The starting design is a nanobody of 126 residues that sits with all three CDR loops against a patch of helices and loops on its target, a carrier domain-containing protein from Alphaproteobacteria. All structures and binding outcomes here are computed, not measured.

Target sequence: MALTEALLIQNIREFSGFDGEPTIDTPLFSSGALDSVAMLDLIAFIEKATGIEIRADEVTLDNFDTAERILRFAGERVA

Starting nanobody: QVQLVESGGGLVQAGGSLRLSCAASGRPLSRLDVGWYRQAPGKQRELVAAIRVLDGTSYGDFVKGRFTISRGNAKNTVYLQMNSLSVEDTAVYYCAATRKFPFDLEGFSEANMDYWGQGTQVTVSS

In silico complex, binder last:
């Protein structure tokens, strides 16, 4: 299964305290909109969708705080 | 609503050990990022140890391997095991928890913590 923008944003909506549609550059965790449990669920979803294994030290602001960063991070690691 | 209650403090001789407990009501601590902090008289409160929901523990530099933070599985509790205590460890110890994901140590700043306990006194005698 491939990770697409649409699939990722749909998944984020399902965890969400958002009052609207998140965009690809909406801050997810630094804003407080998603919590640490949402991060665990998101990691599991990405691993299932892509087959990658995400290490805790890769879960950084630069890699995970927006859908755009997540897609870039995952794309770089899919062989 | 989450309430945190620290226990296990007291008077101990230098070189001794104590185990502090942080028990929660309202929400599972397994779903929260938890830190232990301490405040000695006349000093600012400082991070002692942290444990994230996403695997990982961190310690203040002064800990130097003497303390261990851990989670208690069935008791909704986070522990701080403190060994080789010295007079400089005398302080009020607080546990605190946050729901906001801590990407780094700055994520455990006091401003990011949502819930605080009332503290437990640890006094180390020489």
């Amino acid at each position: 299964m491939a990770l697409t923008e649409a699939l990722l944003i749909q998944n984020i909506r399902e965890f969400s305290g958002f009052d609207g549609e998140p965009t690809i550059d909406t801050p997810l965790f630094s804003s407080g909109a998603l919590d640490s449990v949402a991060m665990l669920d998101l990691i599991a979803f990405i691993e299932k969708a892509t087959g990658i294994e995400i290490r805790a030290d890769e879960v950084t602001l630069d890699n995970f705080d927006t859908a755009e960063r997540i897609l870039r991070f995952a794309g770089e690691r899919v062989a | 609503q989450v309430q945190l209650v620290e226990s296990g403090g007291g008077l101990v001789q230098a070189g001794g050990s104590l185990r502090l407990s942080c028990a929660a009501s309202g929400r599972p601590l397994s779903r929260l990022d938890v830190g232990w902090y301490r405040q000695a008289p006349g000093k600012q409160r400082e991070l002692v140890a942290a444990i994230r929901v996403l695997d990982g523990t961190s310690y203040g530099d002064f800990v130097k391997g003497r303390f261990t933070i851990s989670r208690g599985n069935a008791k909704n509790t986070v522990y701080l095991q403190m060994n080789s205590l010295s007079v400089e460890d005398t302080a009020v110890y607080y546990c605190a928890a946050t729901r906001k994901f801590p990407f780094d140590l700055e994520g455990f700043s006091e401003a990011n913590m949502d819930y605080w306990g009332q503290g437990t006194q640890v006094t180390v005698s020489s």

Numbering runs sequentially along each chain, and every replacement is in the binder. In CDR1, Arg31 rests on target Val37 and Asp33 hydrogen-bonds to target Ser36. In CDR2, Val53 meets target Ser36 and Leu40, while Leu54 covers target Leu40, Ile43, Ala56 and Val59. In CDR3, Arg99 forms a salt bridge with target Asp35 and backbone hydrogen bonds with target Ser36, and Lys100 reaches target Ser30 and Gly32. Binder Phe101 and Phe103 lie on the largely nonpolar surface around target Met39 and Val59.

The first design changes glycine 56 to isoleucine, at a CDR2 position with no lasting target contact. It is predicted to bind worse than the start, which remains the running best. Ile56 does reach target Ala56, so the contacts alone do not explain the loss; a side chain that branches close to the backbone may suit this loop poorly.

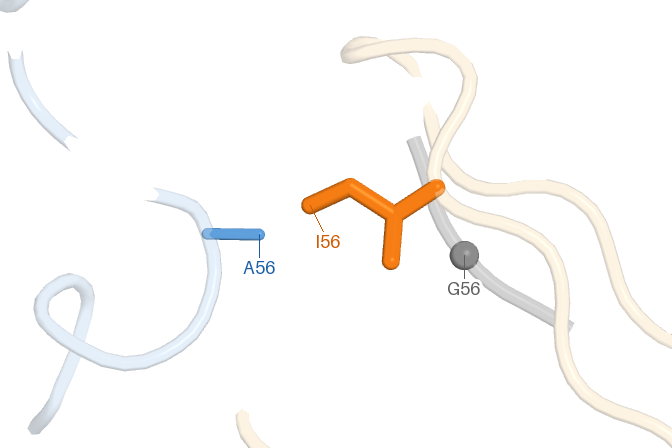
Glycine 56 to isoleucine beside target Ala56, with the old residue in gray, the new in orange and target residues in blue. In every panel, a dashed line is a polar contact in that particular model; the text follows the consensus of the predictions, so the two can differ.

The next design changes leucine 54 to arginine and lysine 100 to tyrosine. Leu54 lies on target Leu40, Ile43, Ala56 and Val59, while Lys100 touches target Ser30 and Gly32 and hydrogen-bonds to the Ser30 backbone. Predicted binding is far worse, and the pair is dropped. The nanobody cannot be placed reliably on the target. A charge on a nonpolar patch is a plausible cause, though the tyrosine may also contribute.

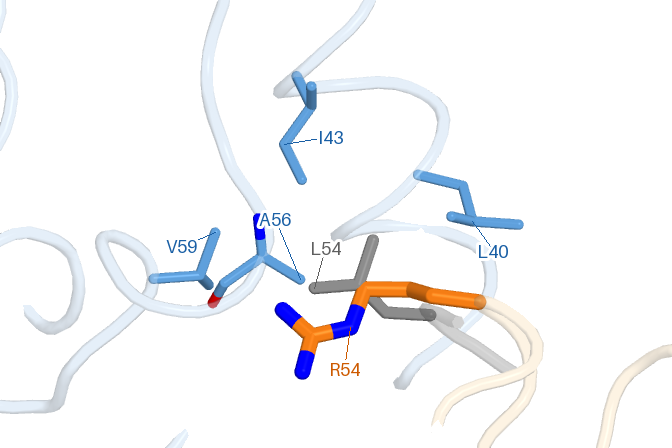
Leucine 54 to arginine, overlaid on the earlier design's pose, with target Leu40, Ile43, Ala56 and Val59.

In CDR3, proline 102 to leucine comes with glutamate 110 to aspartate. Pro102 only grazes target Ser36, and Glu110 has no consistent contact. This design is predicted to bind better and becomes the running best. Neither new residue holds the target, but binder Phe103 now reaches target Phe64 and Asp65. The binder's Lys100 backbone gains a hydrogen bond to target Ser36, while its Asp33 loses one. Removing the proline's constraint may let CDR3 settle differently, although this design does not separate the replacements.

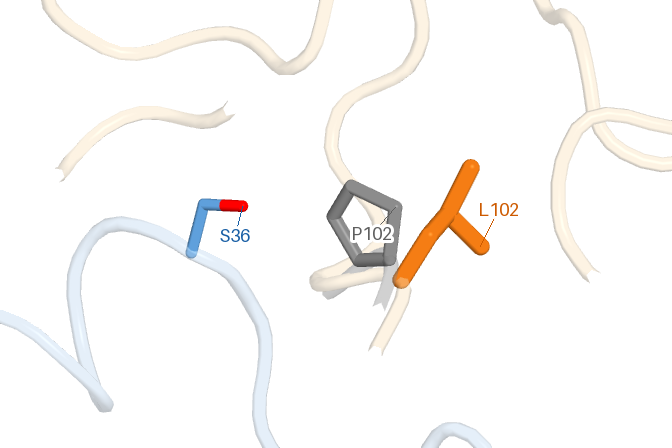
Proline 102 to leucine, with target Ser36.

On that background, a design changes lysine 100 to asparagine and phenylalanine 101 to histidine. Both old residues make backbone hydrogen bonds to target Ser36, and Phe101 lies against target Ser36, Met39 and Val59. The result is predicted to bind far worse and is set aside. No dependable binding position emerges. The more polar histidine may be a poor partner for methionine and valine, but the asparagine could share the blame.

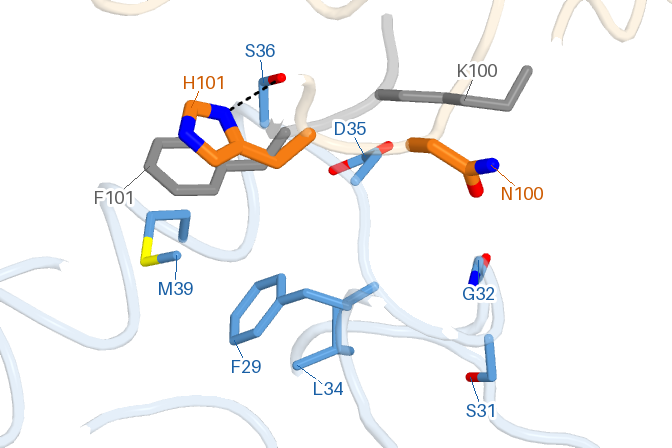
Phenylalanine 101 to histidine and lysine 100 to asparagine, with target residues including Phe29, Asp35, Ser36 and Met39.

Aspartate 33 to glutamate lengthens a CDR1 side chain that now only brushes target Ser36. The design is predicted to bind better and takes over as the running best. Glu33 itself makes no stable contact. Binder Arg31 gains a backbone hydrogen bond to target Ser36, binder Lys100 and Phe101 lose theirs, and binder Leu54 leaves target Leu40. These shifts give no clear reason for the gain.

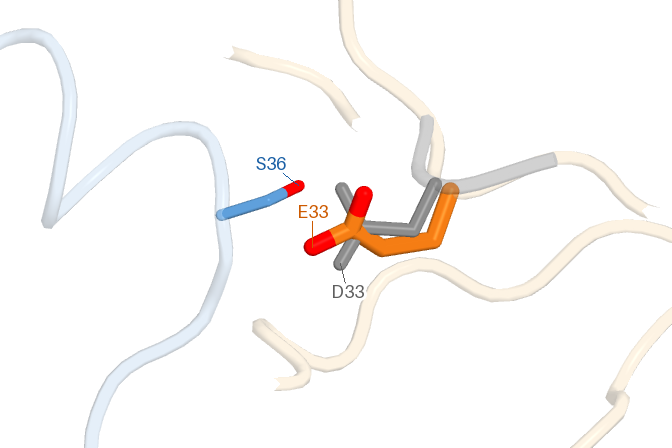
Aspartate 33 to glutamate, with target Ser36.

Another design combines lysine 100 to glutamine with phenylalanine 101 to tyrosine. Lys100 is by now in only faint contact with target Ser36, whereas Phe101 still rests on target Ser36, Met39 and Val59. It is predicted to bind far worse, so the running best stands. The modelled complex is too uncertain to supply contacts. An added hydroxyl may be hard to accommodate here, though losing the lysine could matter too.

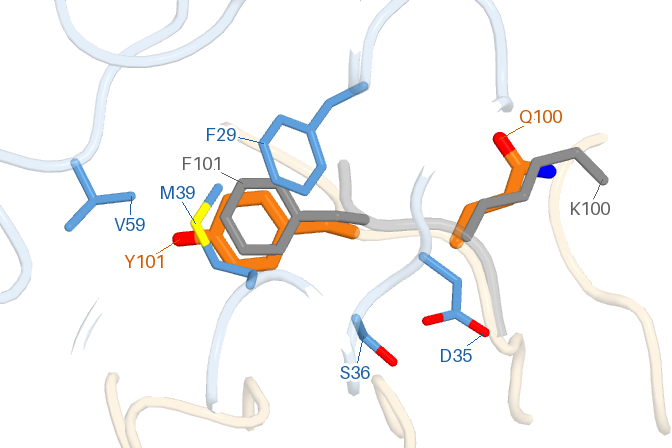
Phenylalanine 101 to tyrosine and lysine 100 to glutamine, with target Phe29, Asp35, Ser36, Met39 and Val59.

In CDR2, arginine 52 to asparagine is paired with serine 58 to aspartate. Neither old residue has a lasting hold on the target. Predicted binding is about the same, and the pair is not kept. The new residues also stay free of the target, although binder Leu54 picks up contact with target Ala56. The shift toward negative charge probably matters little because it falls outside the contact surface.

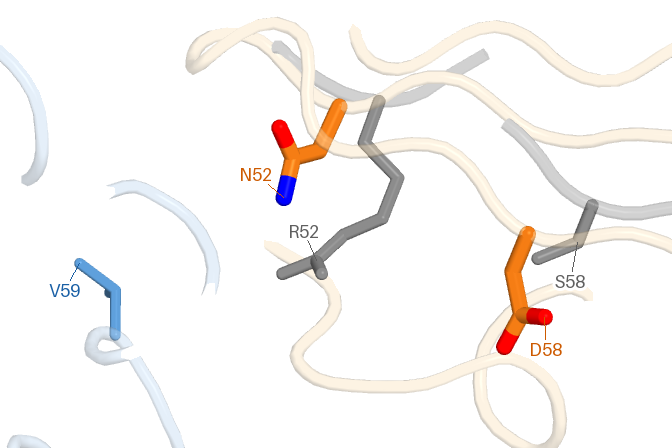
Arginine 52 to asparagine and serine 58 to aspartate, with target Val59.

Phenylalanine 103 to leucine is tried alone. The old ring spans target Phe29, Met39, Val59, Thr60, Leu61, Phe64 and Asp65. This design is predicted to bind far worse and is discarded. It has no trustworthy placement on the target. Since leucine is also nonpolar, the likely lesson is that this site needs the size and flat face of the ring as well as its hydrophobicity.

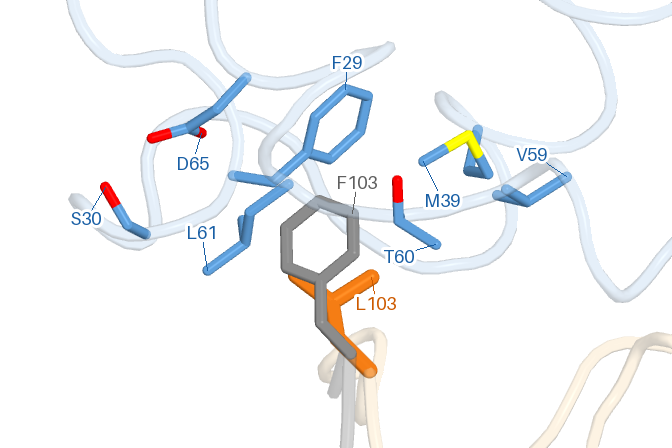
Phenylalanine 103 to leucine, with target residues including Phe29, Met39, Val59, Leu61 and Asp65.

The following design joins leucine 54 to tryptophan with phenylalanine 103 to leucine. Leu54 touches target Ile43 and Val59, and Phe103 occupies its broad site around target Phe29, Met39 and Leu61. The prediction is for far worse binding, and neither replacement is kept. The nanobody finds no well-defined position. Leu103 alone does similar damage, so little can be learned about Trp54.

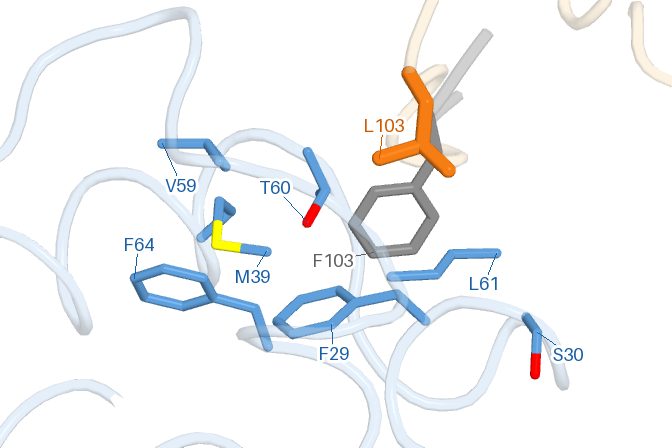
Phenylalanine 103 to leucine, with target residues including Phe29, Met39, Val59, Leu61 and Phe64.

Arginine 52 to asparagine is next combined with glycine 56 to tryptophan. Neither old residue contacts the target consistently. This design is predicted to bind better, and both replacements enter the running best. Asn52 stays clear of the target, Trp56 skims target Ala56, and binder Leu54 gains contact with that alanine. The same Leu54 contact appeared without benefit in the earlier Asn52 design, so it is not a sufficient explanation. Tryptophan may help at the rim, but it is not tested alone, and the isoleucine result argues against bulk as a general remedy.

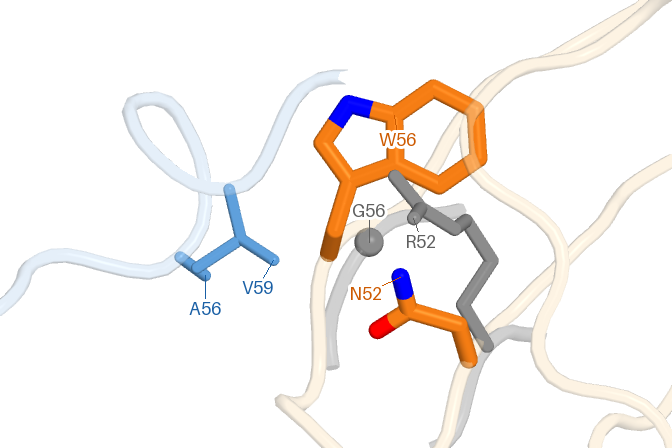
Glycine 56 to tryptophan and arginine 52 to asparagine, with target Ala56 and Val59.

Arginine 99 to glycine removes the side chain from a CDR3 residue whose backbone hydrogen-bonds to target Ser36. Predicted binding is essentially unchanged, and the running best keeps arginine. Gly99 makes the same backbone bonds, which probably explains the tolerance. The starting salt bridge to target Asp35 is already absent before this replacement.

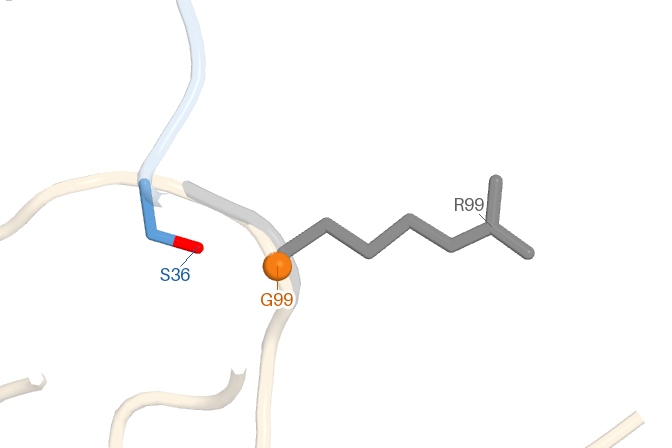
Arginine 99 to glycine, with target Ser36.

Phenylalanine 101 to tyrosine and phenylalanine 103 to tyrosine add a hydroxyl to each ring. Phe101 touches target Ser36, Met39 and Val59, while Phe103 covers target Phe29, Met39, Val59 through Leu61, Phe64 and Asp65. The design is predicted to bind far worse and is not carried forward. Tyr101 lies on target Phe29, Ser36 and Met39 and hydrogen-bonds to the target's Val59 backbone. Tyr103 bonds to the backbone of target Asp57 but rests only on target Val59 and Thr60. The new hydrogen bonds apparently fail to repay the lost nonpolar contact, though each tyrosine's share is unknown.

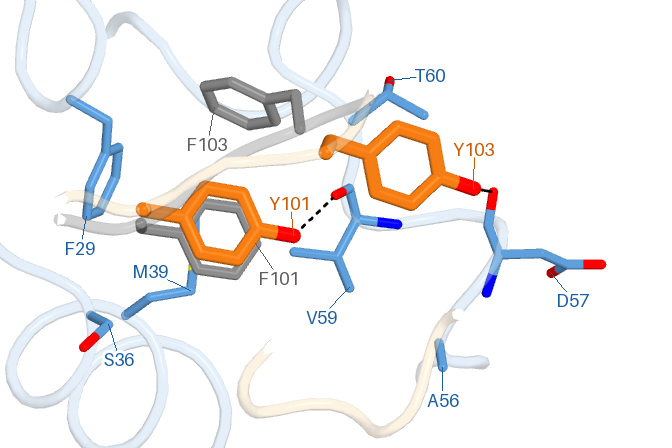
Phenylalanines 101 and 103 to tyrosine, with target residues including Phe29, Met39, Asp57, Val59 and Thr60.

Leucine 54 to tyrosine is then paired with phenylalanine 103 to leucine. Leu54 sits on target Ile43, Ala56 and Val59, and Phe103 fills its site beside target Met39 and Leu61. Binding is predicted to be far worse, leaving the running best in place. No reliable arrangement of the complex is found. Losing the Phe103 ring could account for this, so the effect of Tyr54 remains open.

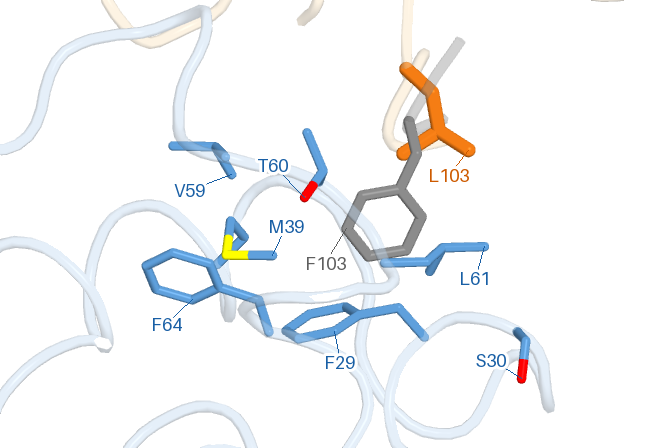
Phenylalanine 103 to leucine, with target residues including Phe29, Met39, Thr60, Leu61 and Phe64.

A further design changes valine 53 to glutamine and phenylalanine 101 to isoleucine. Val53 meets target Ser36 and Leu40, and Phe101 meets target Ser36, Met39 and Val59. It is predicted to bind far worse and is dropped. Its position on the target is unresolved. Either a polar amide beside target Leu40 or the loss of the ring beside target Met39 could be responsible.

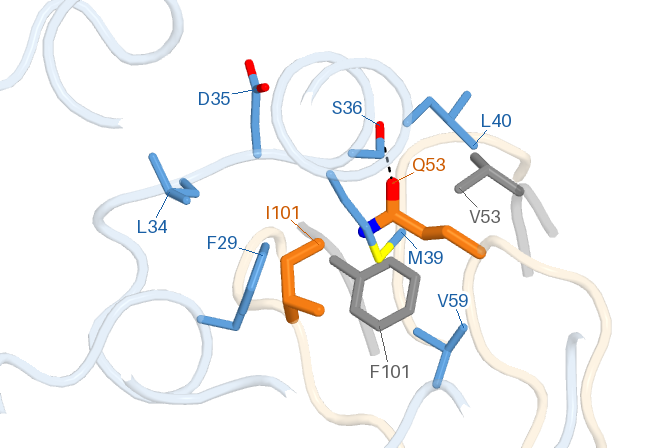
Phenylalanine 101 to isoleucine and valine 53 to glutamine, with target residues including Ser36, Met39, Leu40 and Val59.

Glutamate 33 to aspartate restores the starting residue, at a point where Glu33 lightly touches target Ser36. The design is predicted to bind better and becomes the running best. Asp33 makes the same marginal contact, which leaves the gain unexplained. The opposite replacement was favored before Asn52 and Trp56 arrived, so the preference may depend on the surrounding residues or reflect variation between predictions.

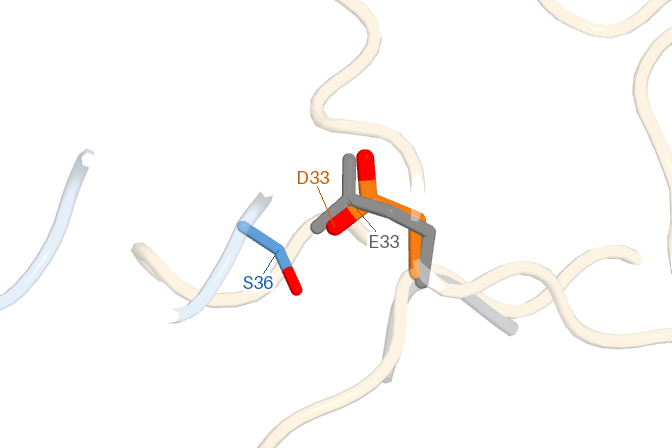
Glutamate 33 to aspartate, with target Ser36.

Aspartate 110 to glutamate restores another starting residue, at a CDR3 position without stable target contact. It is predicted to bind about equally well, and Asp110 stays. Glu110 does not engage the target either. This suggests that the earlier gain from changing positions 102 and 110 together came mainly from Leu102, although the background now differs.

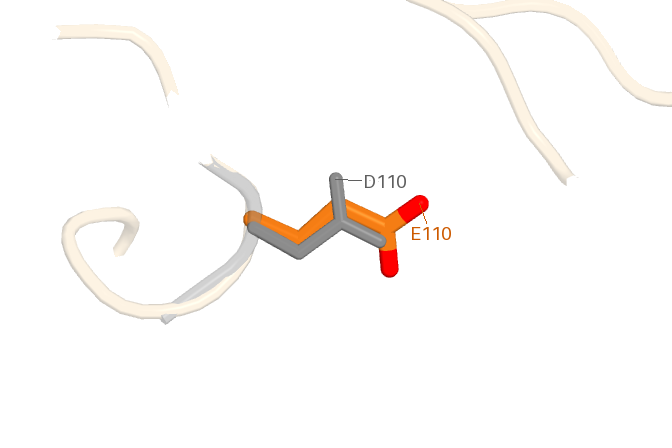
Aspartate 110 to glutamate, with no target residue near enough to draw.

The best design overall carries arginine 52 to asparagine, glycine 56 to tryptophan, proline 102 to leucine and glutamate 110 to aspartate. It is predicted to bind far better than the start, and its interface is modelled with confidence.

Final nanobody: QVQLVESGGGLVQAGGSLRLSCAASGRPLSRLDVGWYRQAPGKQRELVAAINVLDWTSYGDFVKGRFTISRGNAKNTVYLQMNSLSVEDTAVYYCAATRKFLFDLEGFSDANMDYWGQGTQVTVSS

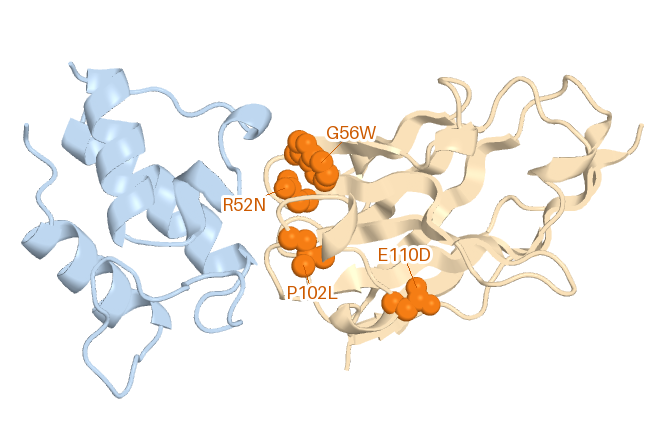
The whole final complex, with the target in pale blue, the binder in pale orange and side chains that differ from the start as orange spheres.

The predictions favor a binder that covers this target's nonpolar surface with nonpolar side chains. The clearest requirement is phenylalanine at binder position 103, spread across target Phe29, Met39, Val59, Leu61 and Phe64. Phenylalanine also appears preferred at 101, against target Ser36, Met39 and Val59, though it is only ever replaced alongside another residue. With the same caveat, the predictions favor keeping binder Val53 on target Leu40 and binder Leu54 on target Ile43, Ala56 and Val59. Target Ser36 supplies the polar anchor through backbone hydrogen bonds with binder positions 31 and 99, and at 99 even glycine serves.

The predicted gains come from the margins of this core, in designs carrying leucine at 102 or tryptophan at 56 with asparagine at 52. The predictions disfavor isoleucine at 56, as well as designs that trade either phenylalanine for an aliphatic side chain or a more polar ring, even when the trade adds hydrogen bonds.